Biochemist: The target is a contact-dependent growth inhibition system immunity protein from Pseudomonadota.

Target sequence: MANPHGVSYTMTTNNTADLRSFFGGYFHEDWEMDSSEPDEVIAQFLRSKPSPDEIDRIVAQIRRYLGERDDAAIERGLFEELGCYYLPTADDMSAREWLKHVADLLSKG

Starting minibinder: MVIDLSKYKLTKRERERTKTPEGAVEYFNELKKKFDEVESAPLSEEYKEFSKRSYLKRMLLAARSYEKLLKKQ

The predicted pose of the binder on its target:
Amino acid sequence: MANPHGVSYTMTTNNTADLRSFFGGYFHEDWEMDSSEPDEVIAQFLRSKPSPDEIDRIVAQIRRYLGERDDAAIERGLFEELGCYYLPTADDMSAREWLKHVADLLSKG
Amino acid sequence: MVIDLSKYKLTKRERERTKTPEGAVEYFNELKKKFDEVESAPLSEEYKEFSKRSYLKRMLLAARSYEKLLKKQ
């Protein structure tokens, strides 16, 4: 019988590389050069007409990332694991709240 | 630490928070509290540098907005 309360201490390497490619690419170190809002960055991705399968994979990976980590780990991981140069807490959003918002925007299409 | 404000546009939230001088001061002080809290947190040096730069940039933009609002009075 699997232990449903066990927390794996080993690793969370299963999906972060894809998310790092996405967030590091779109929220790179200089993403604010045009002073875009974070939502505008997501809109730019959607205007590139990614396939529905690519969108679905990103959304599923974001939601899995959120489900596997507590708030502190998500806050650190947004930058340290996912390479995202947007800091949501500067806009009074937690990293969890913001990632959920991104998944929601991507789901709307 | 070099921050060039001339290239930054305000976000929707920043515009909403800095519509009045009082709002801009409140927003600046909230950011400063977060900035100060980063220094004492048990975080990596890379994350501390990133987050402090982010808060400082927002603080400087709020101060700029405050100054512009005072010139309109």

Structural biologist: All structures and effects on binding here are computed, not measured.

Biochemist: The first round edits the binder with K12->R, T18->A and F50->R. Better, worse or a tie?

Structural biologist: Predicted to be far worse, with no reliable bound arrangement. Binder F50, in helix 3, originally rests against target F79, Y85 and L87, and a charged arginine probably suits that hydrophobic patch poorly. The two helix 1 edits could contribute too. The starting design remains the parent sequence.

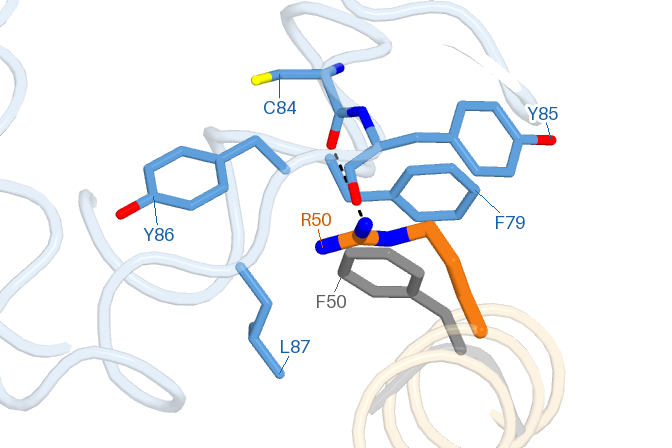
Binder edit F50->R is shown near target F79, Y85 and L87, with the old side chain gray, the new one orange and target residues blue. Only one of the repeated predictions is pictured each time, with dashes for its possible hydrogen bonds; the description keeps to bonds found in a majority of the models.

Biochemist: Does binding survive K12->Y and E46->R intact?

Structural biologist: Yes, intact in the prediction. Binder position 12 keeps its backbone hydrogen bond to target E37, and position 46, in helix 3, lies against target F79 with either charge. Binder Y55 loses its packing against target T89 at no apparent net cost. A tie leaves the parent sequence unchanged.

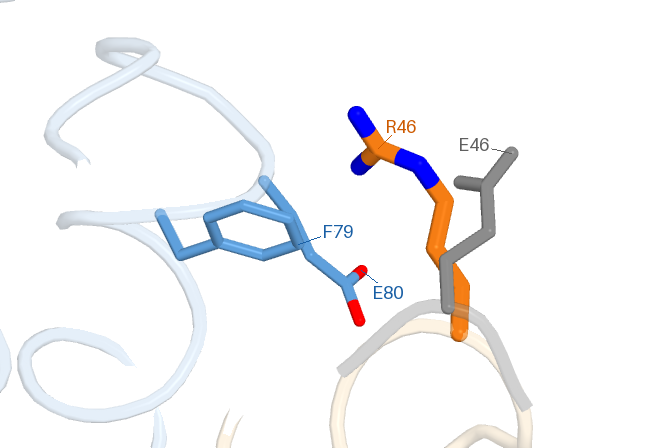
Binder edit E46->R is shown beside target F79 and E80.

Biochemist: Does K12->R alone make this a weaker binder?

Structural biologist: Not weaker, just equivalent, as modelled. The hydrogen bond to target E37 uses the binder's backbone, which arginine supplies as well as lysine. The edit is not kept, but it points toward F50->R or T18->A as the trouble in the first round.

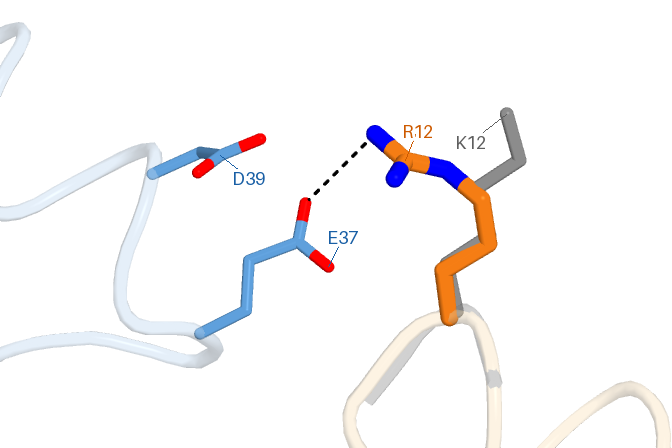
Binder edit K12->R is shown near target E37 and D39.

Biochemist: Are Y8->D and K9->T expected to increase affinity?

Structural biologist: No; no change is expected. In the loop before helix 1, binder Y8 lies against target E32, whereas aspartate puts two negative charges together. Binder T9 just grazes target S36, while binder T11 and R13 gain hydrogen bonds to target D91 and the D92 backbone, respectively. These effects may cancel, and the parent sequence stays.

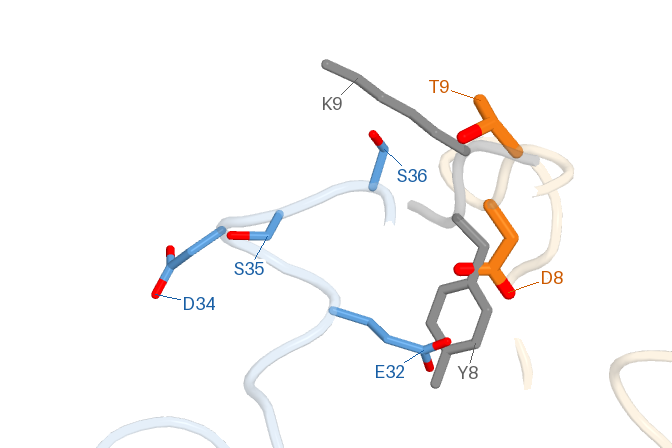
Binder edits Y8->D and K9->T are shown with target E32, D34, S35 and S36.

Biochemist: How would you tag R13->K, F50->S and S54->I: better, worse or tie?

Structural biologist: Worse by prediction, and the binder cannot be placed with confidence. In the parent sequence, which stands, R13 in helix 1 engages target D91 and D92, while F50 and S54 both meet target L87. A small serine probably cannot cover the patch as phenylalanine does, though any of these edits could be responsible.

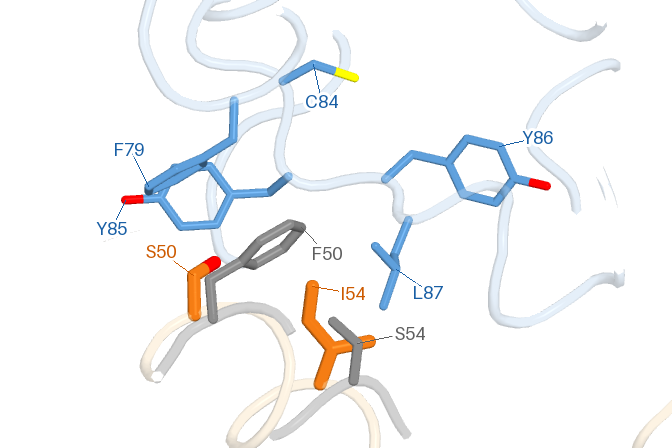
Binder edits F50->S and S54->I are shown near target F79, Y85 and L87.

Biochemist: Does binding hold up under E14->A and V38->A?

Structural biologist: Yes, and it is predicted to improve. Binder E14, in helix 1, holds a negative charge near target D91. Alanine removes that charge and only brushes D91, while binder T11 now packs and hydrogen-bonds there. Relief of repulsion is plausible, although V38->A in helix 2 may contribute without steady target contact. Both edits enter the parent sequence.

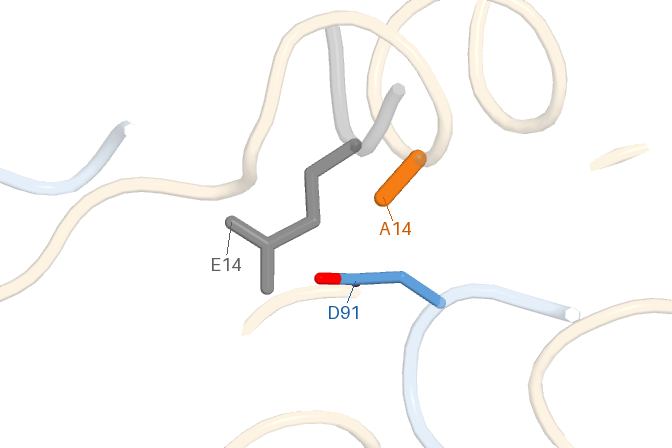
Binder edit E14->A is shown beside target D91.

Biochemist: Can you tell me whether R58->Y makes the binder weaker?

Structural biologist: Not weaker; predicted to be much stronger, in fact. Binder R58, in helix 3, forms salt bridges with target E32 and D91 and touches A90. Tyrosine gives up the bridges and lies against target A90 and D91, while binder Y47 gains contact with target R76. A broad ring seems to suit this spot better than a flexible charged chain. This edit earns the credit alone and is carried forward.

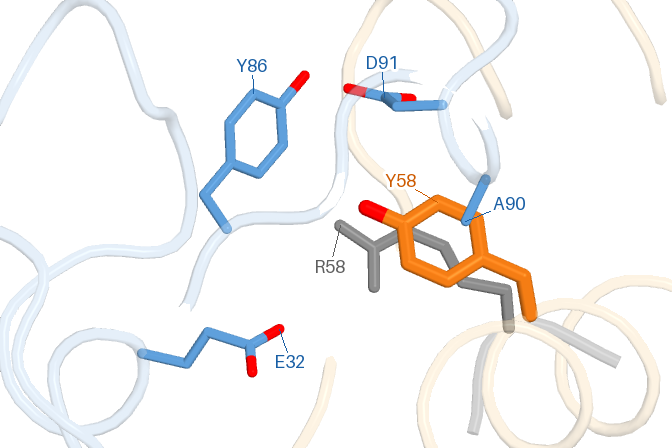
Binder edit R58->Y is shown among target E32, Y86, A90 and D91.

Biochemist: Should we expect higher affinity from R13->Y with Y58->K?

Structural biologist: No; a decrease is expected. Binder K58 trades the ring's packing for a salt bridge with target D91. Binder Y13 touches target D91 and D92 but lacks arginine's hydrogen bond to the D91 backbone, and the salt bridge to target D92 passes from binder R17 to K34. Losing the ring at 58 is a likely cause, though not isolated here. Neither edit is kept.

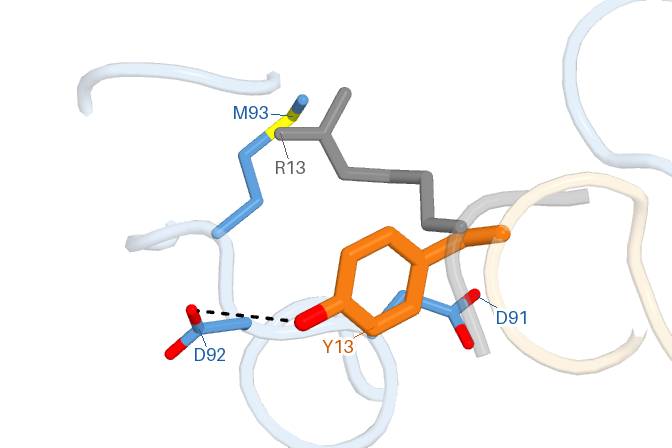
Binder edit R13->Y is shown with target D91, D92 and M93.

Biochemist: Tag the variant with Y47->W and S54->L: better, worse or tie.

Structural biologist: Worse, by a large predicted margin, so both are dropped. In helix 3, binder W47 keeps tyrosine's contacts with target F79 and E80 but exchanges R76 for E75. Binder L54 still meets target L87, while binder K34 loses its hydrogen bond to the target T89 backbone. Extra bulk at either position may disturb how the binder sits.

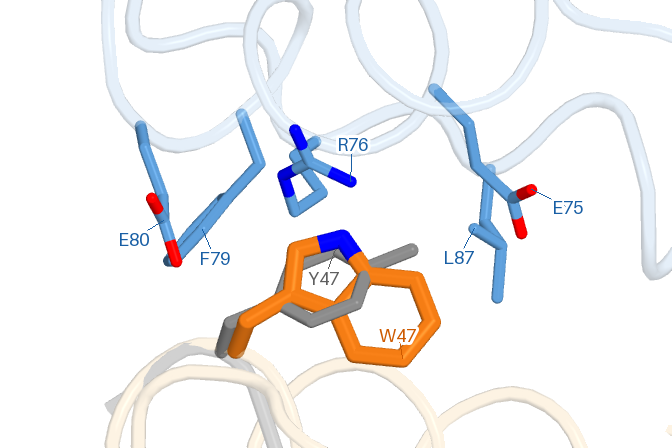
Binder edit Y47->W is shown near target E75, R76, F79 and E80.

Biochemist: Does binding come through R13->W, Y27->M and K57->R intact?

Structural biologist: No, modelled binding weakens sharply. Binder Y27, in helix 2, hydrogen-bonds to the target A90 backbone, whereas methionine has no hydroxyl and makes no lasting contact. Binder W13 loses arginine's bond to the target D91 backbone, and binder Y47 loses packing against target R76 and E80. Binder position 57 keeps its salt bridge to target E32, so I suspect the other two edits. The parent sequence stays.

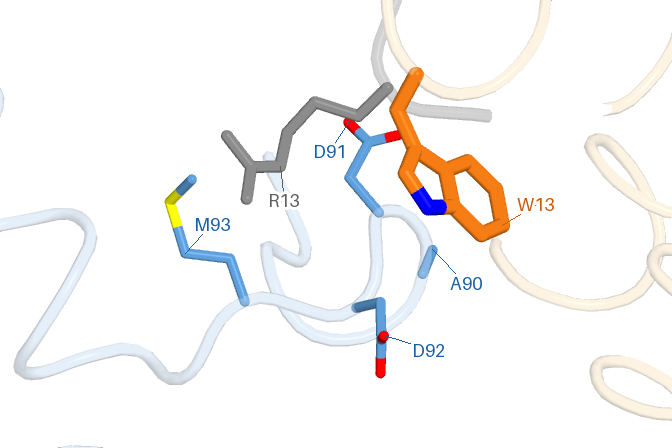
Binder edit R13->W is shown with target A90, D91, D92 and M93.

Biochemist: I wonder whether R17->A and K34->R give a weaker binder.

Structural biologist: Yes, a much weaker one in the prediction. Alanine removes the packing and salt bridge that binder R17, in helix 1, makes with target D92. Binder R34, in helix 2, retains the bond to the target T89 backbone and forms its own bridge to D92. Either that is a poor substitute or the larger side chain carries its own cost. Both edits are discarded.

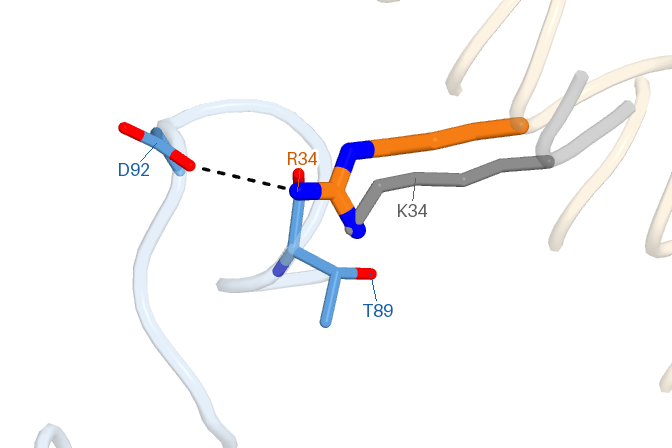
Binder edit K34->R is shown beside target T89 and D92.

Biochemist: Is affinity expected to rise with A14->K and Y47->N?

Structural biologist: No; it is expected to stay about level. Binder K14 adds a salt bridge to target D91, though binder R13 loses its bond to that residue's backbone. Binder N47 still touches target F79 and E80, and hydrogen-bonds to E80 and the R76 backbone. Polar contacts may replace the ring, or the edits may offset each other. Neither is adopted.

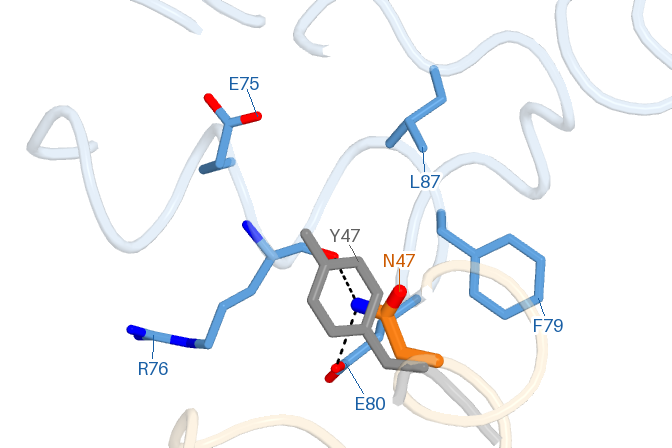
Binder edit Y47->N is shown near target R76, F79 and E80.

Biochemist: Better, worse or tie for S51->A with S65->A?

Structural biologist: Better, as computed. Both sit in binder helix 3, where position 51 only skims target L87 before and after, and position 65 has no stable target contact. The contacts don't explain the gain, but alanine favors helices more than serine does and may steady this one. Both join the parent sequence.

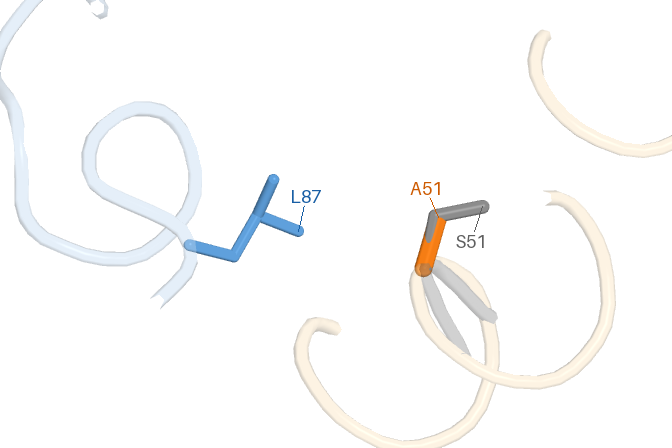
Binder edit S51->A is shown beside target L87.

Biochemist: Does binding survive K52->M, A62->V and K68->E?

Structural biologist: Yes, and predicted binding improves. None of these helix 3 positions consistently touches the target before or after. The effect may come through the binder's own packing or charge balance, and no single edit can claim it. All three are carried forward.

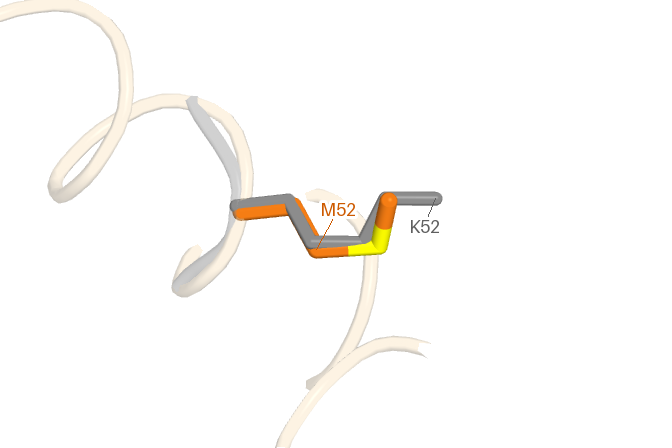
Binder edit K52->M is shown with no target residue close enough to draw.

Biochemist: Would R13->K, L31->E and F50->K make it a weaker binder?

Structural biologist: Yes, far weaker by prediction, with no trustworthy placement on the target. In the parent sequence, R13 lies along target D91 to M93, L31 in helix 2 meets target A90, and F50 covers the hydrophobic patch. Putting charges at the latter two sites is probably costly, since burying them strips away water. The edits are rejected.

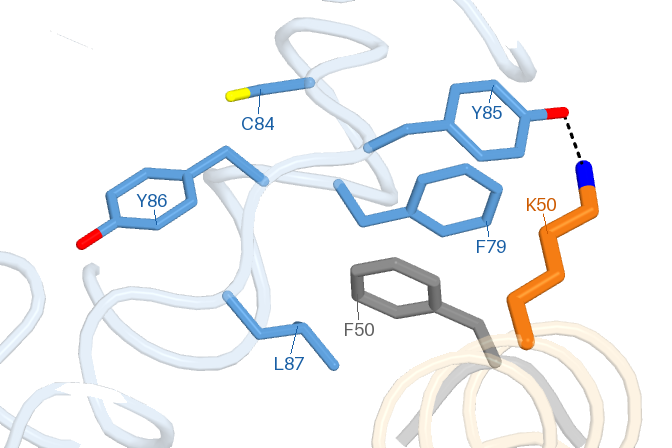
Binder edit F50->K is shown near target F79, Y85 and L87.

Biochemist: Are T11->S and Y58->R expected to raise affinity?

Structural biologist: No; a large decrease is expected. Binder S11, in the loop, keeps the hydrogen bond to target D91 but loses threonine's packing. Binder R58 regains salt bridges to target E32 and D91 at the expense of tyrosine's packing and hydrogen bond with D91. Given the earlier isolated edit at 58, this reversal is probably the main cause. Neither edit stays.

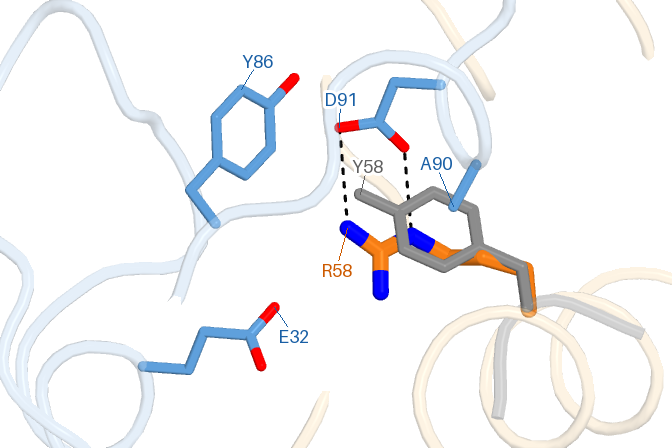
Binder edit Y58->R is shown among target E32, Y86, A90 and D91.

Biochemist: Which design comes out best overall?

Structural biologist: The one carrying E14->A, V38->A, S51->A, K52->M, R58->Y, A62->V, S65->A and K68->E. It is predicted to bind far better than the start, with a confidently modelled interface.

Final sequence: MVIDLSKYKLTKRARERTKTPEGAVEYFNELKKKFDEAESAPLSEEYKEFAMRSYLKYMLLVARAYEELLKKQ

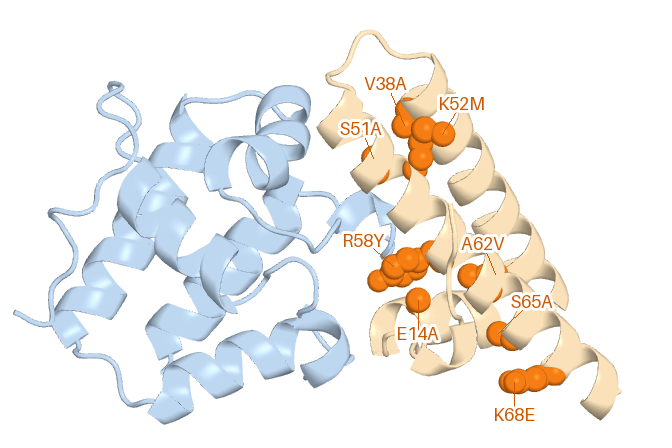
The whole final complex is shown with the target pale blue, the binder pale orange and side chains that differ from the start as orange spheres.

Biochemist: What does this target want from a binder?

Structural biologist: Most clearly, the predictions favor tyrosine over a positive charge at binder position 58, against target A90 and D91. From grouped edits, they also favor phenylalanine at 50 on target F79, Y85 and L87, and leucine at 31 and a hydrogen-bonding tyrosine at 27 by target A90. Arginines at binder 13 and 17 appear to suit acidic target D91 and D92. Binder Y55 and K34 support the interface around target T89, while positions 12 and 46 tolerate change.

The predictions argue against charged or small polar residues at binder 50, an acid at 14, and enlarging 47 and 54 together. An added salt bridge is no guarantee of a gain. With the main contacts preserved, they also favor the helix 3 edits that make little or no target contact, including paired alanines at 51 and 65.